Q: How can an antibody grip a patch of the Brucella Gp49 family protein where acidic and basic side chains crowd around a few hydrophobic ones?

A: It has to cover the nonpolar surface without stranding the neighboring charges. Every structure and binding outcome here is computed, and none is measured.

Q: The target sequence is: MSKEYEAQVDRMIKDAGLTAPRVTPEHIDSLIVDKTFTVLPSGKVMVCEITLKNGFTVRGEASAVSKENFNEEIGRKVSFDKARAQIWPLEGYRLQNDLYIANLPE

The starting antibody Fv is: VH: QVQLQESGPGLVQPSQSLSITCTVSGFSDDLGNIHWVRQSPGKGLEWLGVIFIGDSPNYNAAFISRLSISKDNSKSQVFFKMNSLQTNDTAIYFCVRLDPGYGAMGYWGQGTLVTVSA VL: DVLMTQTPLSLPVSLGDQASISCRSSQTLVDFLGETDLEWYLQKPGQSPKLLIYKVSNLASGVPDRFSGSGSGTDFTLKISRVEAADLGVYYCFQDHFLKRTFGGGTKLEIK

A model of the two together, with the target as the first chain:
């Protein structure tokens, strides 16, 4: 591994804008391009599906013990928050993998 | 089918605040990501900011000190507020929805002209 | 902050000509996956901007195939193989790179 090779890798990181590489709430939200909600047949469960910029999807659910306690506004918020929470570990893994690839020897 | 309509004051005096409401229709579930863009004779198109589906805003660094974007999902409305207007803020202001199929600004409002003059 | 420089500022043409518009960024727009979120918009007189091209080279729905986009890194080009009257207006490039979003200064395509 030479200093010339290390300089090459550093340029790749800077060119990709990784000068302060961390996952932030704004970064997570920037990946979200769509969300949809579905109430399941029991009438007690709402599923949120989030579509990401790259076409990948994540899901979250909200449920009530009974139909009478089911609230669609609350269900939308809770199911969305749970779906959004799934993005964090995926982006953490992706950033770690990007940094790993950027530091590979030729 | 997807429509965005800006509603603004038309005329604003220098040093005053600008408020524009974007009403979004033709969607079944949510507003989507809503961007704000303005057009002036001297600068063409300028990207100002966005309010994301996740409710986080993100602003152009040149405007961050005087711009706020918020929304009311129940009314299908996005609110644009910019403080301390000057004459060079005279522009047509657009609200724009991200098209999830392209990941790009695919649905534009007609724009509202805001004139800043003494 | 990413600066986007478009050239030329004005491009006079005759109908049927080929037109070429350049957009240059102050830094590379390639992400770690090799993707580039560079877009082209056309604003016709009296109208709102309309998306033409996304991710450098992909035509949006309804855009004629006489339009094409190309480029990589910092240099991008929009070409129109045979200019029609409907193509006249101002063309803008736009980039979205790590939450930094910038339009180019615009290129007016107009009749000689």

How are residues named?

A: Numbering is sequential along each chain. HC and LC mark the antibody's heavy and light chains; residues without a chain label belong to the target.

Q: What do the substitutions HC D30A, F52I, S56Q and P100T do?

A: HC D30 lies against K35 near like-charged D34, HC F52 covers D29 and S30, HC S56 touches E26 and hydrogen-bonds to D29, and HC P100 meets V33 and D34. Predicted binding is much weaker than at the start, with no reliable pose. Disturbing all three heavy-chain loops may be too much.

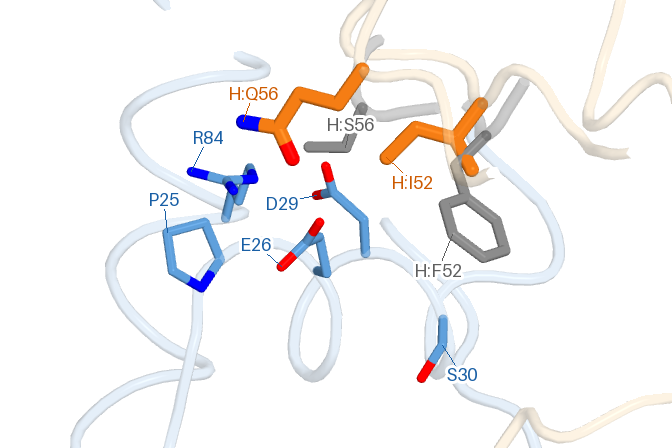
HC F52I and S56Q overlaid on the earlier pose near E26, D29 and S30, with old side chains gray, new ones orange and target residues blue. Each close-up shows one of several predicted models, with close polar atoms joined by dashes; a bond that most other predictions lack is treated as absent in the text.

Q: And HC D30M and S56K with LC T28Y and F32H?

A: Besides the HC contacts with K35, E26 and D29, this alters LC F32, which rests on D98, and LC T28, which has no steady partner. Predicted binding falls sharply. The pose is uncertain, so no single cause stands out.

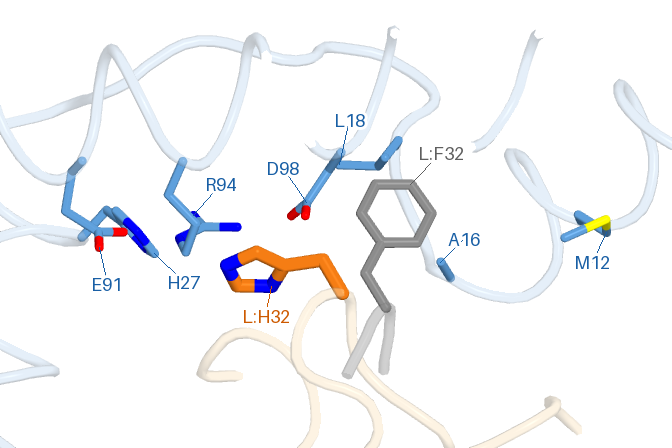
LC F32H overlaid on the earlier pose near R94 and D98.

Q: What about LC F32R alone?

A: The CDR-L1 phenylalanine offers D98 only a nonpolar ring. With arginine, predicted binding is stronger, making this the running best. It still lies against D98 and adds a salt bridge, so charge pairing probably helps. HC D30 also gains a salt bridge to K35.

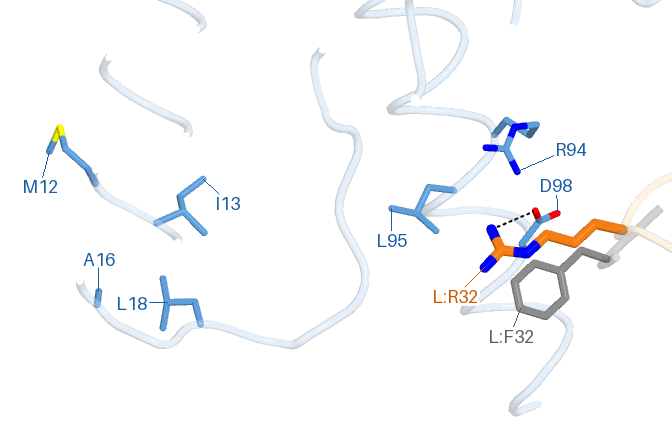
LC F32R beside R94, L95 and D98.

Q: How does a round of HC D30W, F52T, I53E and P100Y fare?

A: HC I53 nestles against I32, D34, K35 and F80, while the others contact the stretch from D29 to K35. Predicted binding is far weaker, and no dependable pose emerges. Glutamate may be unwelcome beside F80 and D34, though it is not tested alone.

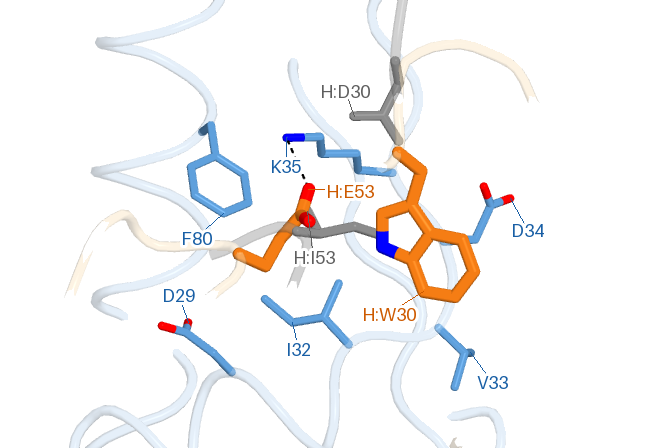
HC I53E and D30W near D34, K35 and F80.

Q: What comes of HC D30S, F52W and P57L with LC R32P?

A: HC D30 and LC R32 pair with K35 and D98, HC F52 covers D29 and S30, and HC P57 grazes E26. The result is weaker predicted binding. Serine hydrogen-bonds to D34 and the K35 backbone, while tryptophan and leucine keep their predecessors' contacts. Proline hardly reaches D98, and LC L99 loses S30. The missing salt bridges may contribute.

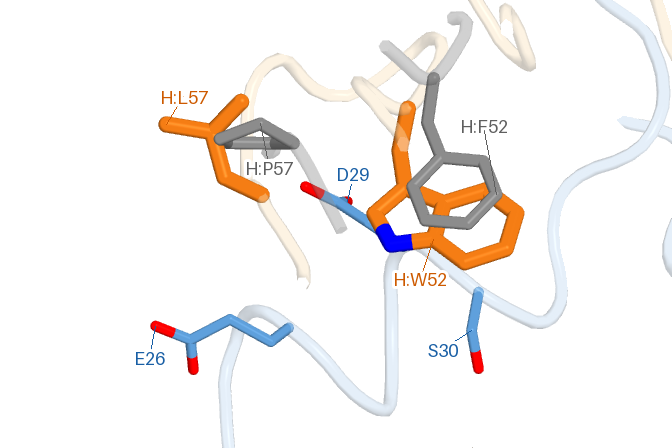
HC F52W and P57L near E26, D29 and S30.

Q: And HC P57K by itself?

A: This CDR-H2 proline only skims E26. Predicted binding is essentially unchanged, and the running best stays. Lysine is just as peripheral. LC R32 loses its hold on D98 without apparent cost, which the contacts do not explain.

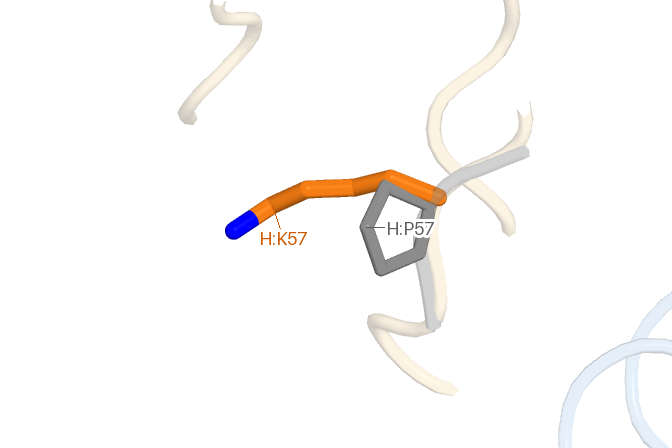
HC P57K, with no target residue close enough to draw.

Q: What happens with HC G54R and S56A?

A: HC G54 lightly touches K3, D29, F80 and R84, and HC S56 hydrogen-bonds to D29. Predicted binding weakens. Arginine lies against F80 and forms a salt bridge with D29, but approaches positive R84; alanine loses the hydrogen bonds. LC L33 gains R94 as LC L99 loses S30. Repulsion or lost hydrogen bonding could outweigh the gains.

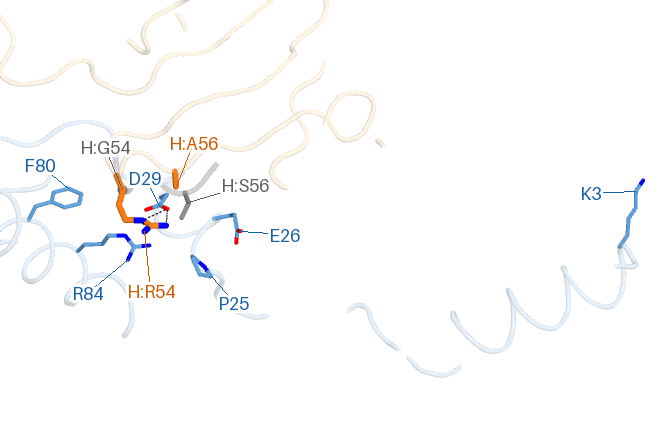
HC G54R and S56A near D29, F80 and R84.

Q: How about HC I53F and D55S?

A: The isoleucine fits among I32, D34, K35 and F80; the aspartate brushes K3 and D29. Predicted binding drops steeply, leaving no trustworthy pose. The ring may be the wrong shape, but the serine could also matter.

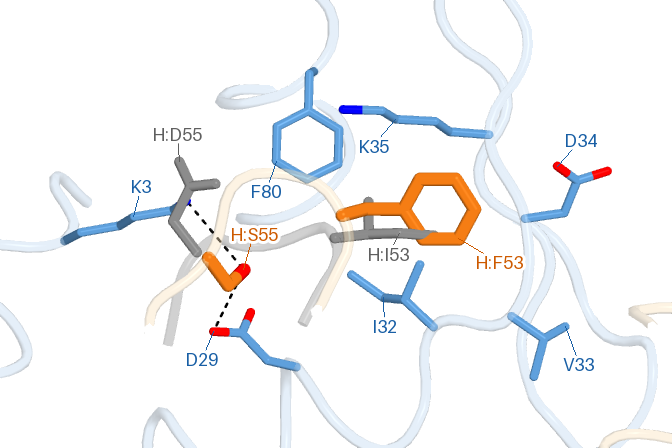
HC I53F and D55S near K3, I32 and F80.

Q: What follows from HC G54L with LC D37I, K55S and L99I?

A: HC G54 sits by D29 and F80. LC D37 forms a salt bridge with K53, which LC K55 barely reaches, and LC L99 contacts E26, H27 and S30. Much weaker binding is predicted. Without a credible pose, crowding by the leucine and loss of the salt bridge remain guesses.

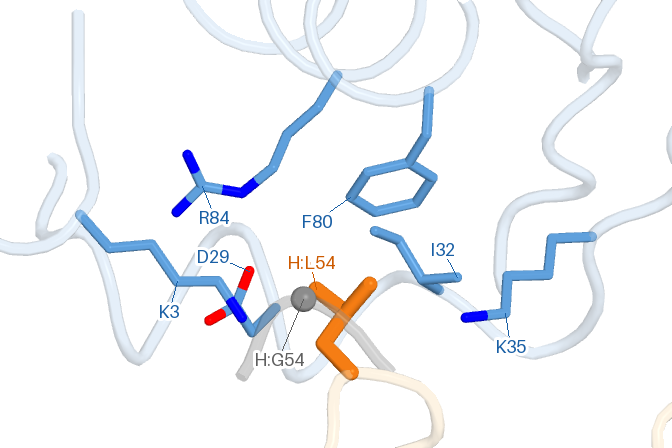
HC G54L near D29, F80 and R84.

Q: And HC F52N, S56Q and P57Y with LC D37E?

A: These HC positions face E26, D29 and S30, while LC D37 pairs with K53. Predicted binding is far weaker, with the pose unresolved. Glutamate preserves the charge, so the remodeled CDR-H2 seems the likelier cause.

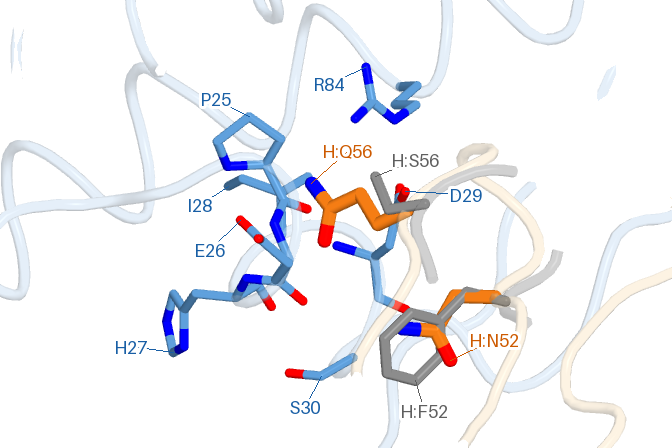
HC S56Q and F52N overlaid on the earlier pose near E26, D29 and S30.

Q: What do LC R32W and D37S do?

A: The existing residues make salt bridges to D98 and K53, respectively. Predicted binding comes out weaker. Tryptophan leans on R94 instead, and serine finds no steady partner, probably poor compensation for the charge pairs.

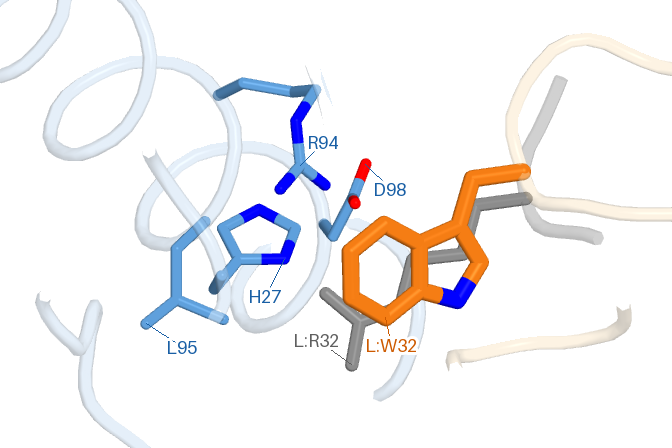
LC R32W near R94, L95 and D98.

Q: What about HC I53V and S56A with LC D37T and L99Y?

A: HC I53 meets I32 and F80, HC S56 bonds to D29, LC D37 pairs with K53, and LC L99 touches E26, H27 and S30. Predicted binding declines greatly, and the placement is unreliable. Several small losses may add up.

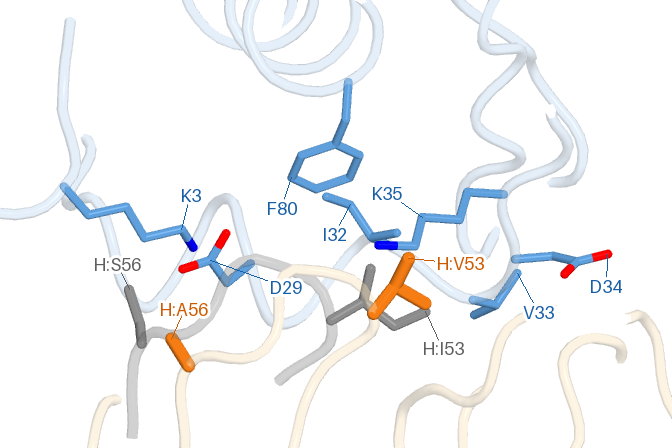
HC I53V and S56A near D29, I32 and F80.

Q: And HC G54Q alone?

A: Glycine has only glancing contact with K3, D29, F80 and R84. This single substitution makes predicted binding much weaker, with no convincing pose. The loop may need glycine's small size or backbone freedom. Arginine perhaps retained a pose because it could pair with D29.

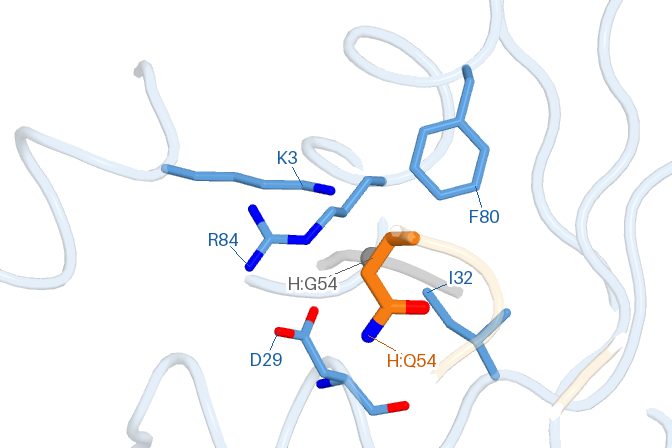
HC G54Q near K3, D29, F80 and R84.

Q: How do HC D30H and G103V fare?

A: HC D30 pairs with K35 but sits near negative D34; HC G103, in CDR-H3, has no steady contact. Stronger binding is predicted, and both join the running best. Histidine lies against D34 and K35, hydrogen-bonding to D34 and the K35 backbone, while valine reaches V33 and K53. Relieved repulsion and added nonpolar contact could both help. Serine made similar hydrogen bonds in a design predicted to bind more weakly, so those bonds are no guarantee.

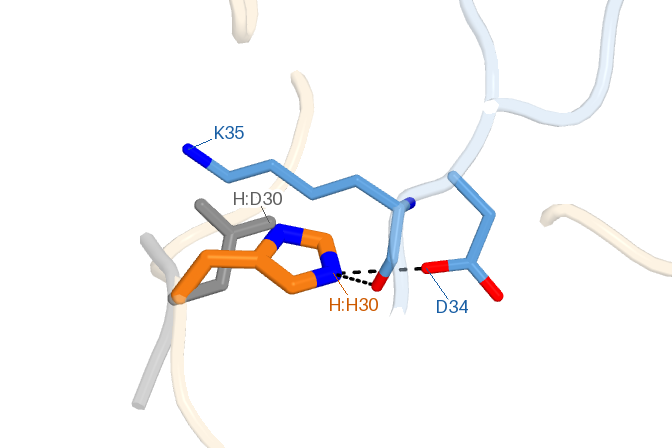
HC D30H beside D34 and K35.

Q: And HC P57K with LC L33G, D37Y and R101Y?

A: HC P57 grazes E26, LC L33 grazes N54, LC D37 pairs with K53, and LC R101 lacks a steady partner. Predicted binding strengthens, and all four enter the running best. LC Y37 rests against K53, whose salt bridge passes to LC D96, plausibly satisfying both its hydrocarbon stem and its charge. LC Y101 brushes S30, LC G33 has no lasting contact, and HC K57 stays peripheral. Credit cannot be assigned individually.

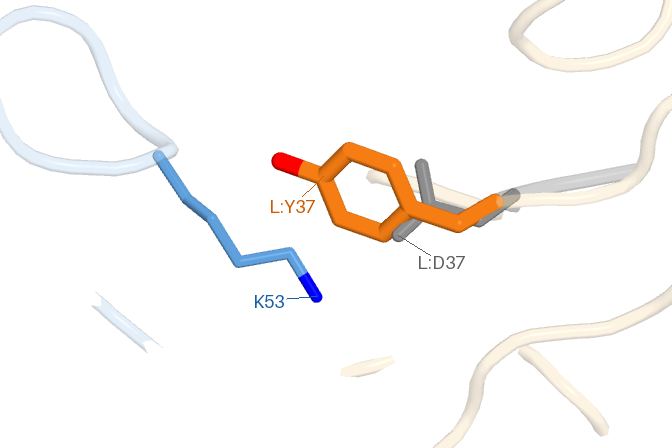
LC D37Y beside K53.

Q: Which design is best overall?

A: This last one, carrying HC D30H, P57K and G103V with LC F32R, L33G, D37Y and R101Y. Its modeled interface is confident, and predicted binding is far stronger than at the start.

Its sequence is: VH: QVQLQESGPGLVQPSQSLSITCTVSGFSDHLGNIHWVRQSPGKGLEWLGVIFIGDSKNYNAAFISRLSISKDNSKSQVFFKMNSLQTNDTAIYFCVRLDPGYVAMGYWGQGTLVTVSA VL: DVLMTQTPLSLPVSLGDQASISCRSSQTLVDRGGETYLEWYLQKPGQSPKLLIYKVSNLASGVPDRFSGSGSGTDFTLKISRVEAADLGVYYCFQDHFLKYTFGGGTKLEIK

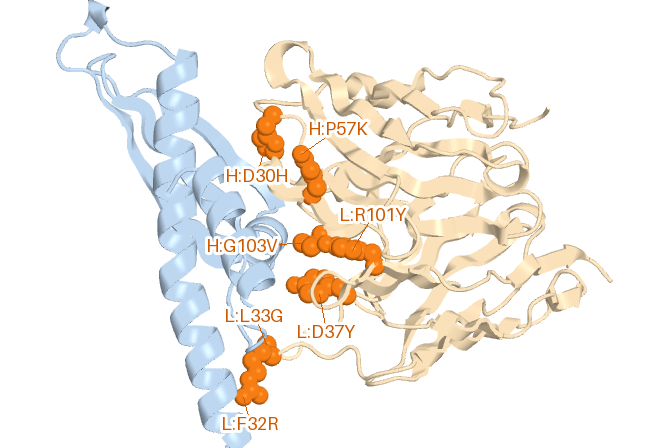
The final complex, with the target pale blue, the binder pale orange and side chains that differ from the start as orange spheres.

Q: What does this target want from a binder?

A: The predictions favor preserving the CDR-H2 core: aromatic HC F52 over D29 and S30, branched HC I53 against I32 and F80, tiny HC G54, and HC S56 hydrogen-bonding to D29. HC N33 bonds to the I32 backbone, nonpolar HC L98, P100 and V103 cover V33, and LC L99 meets E26 and S30.

Around that core, they favor a positive side chain at LC 32 for D98, a hydrogen-bonding ring at HC 30 for D34 and K35, and an aromatic at LC 37 with acidic LC D96 for K53. They argue against adding a side chain at HC 54 and against stripping K53 of its partners. Replacing HC I53 or S56 also looks risky, although that evidence comes only from combined substitutions.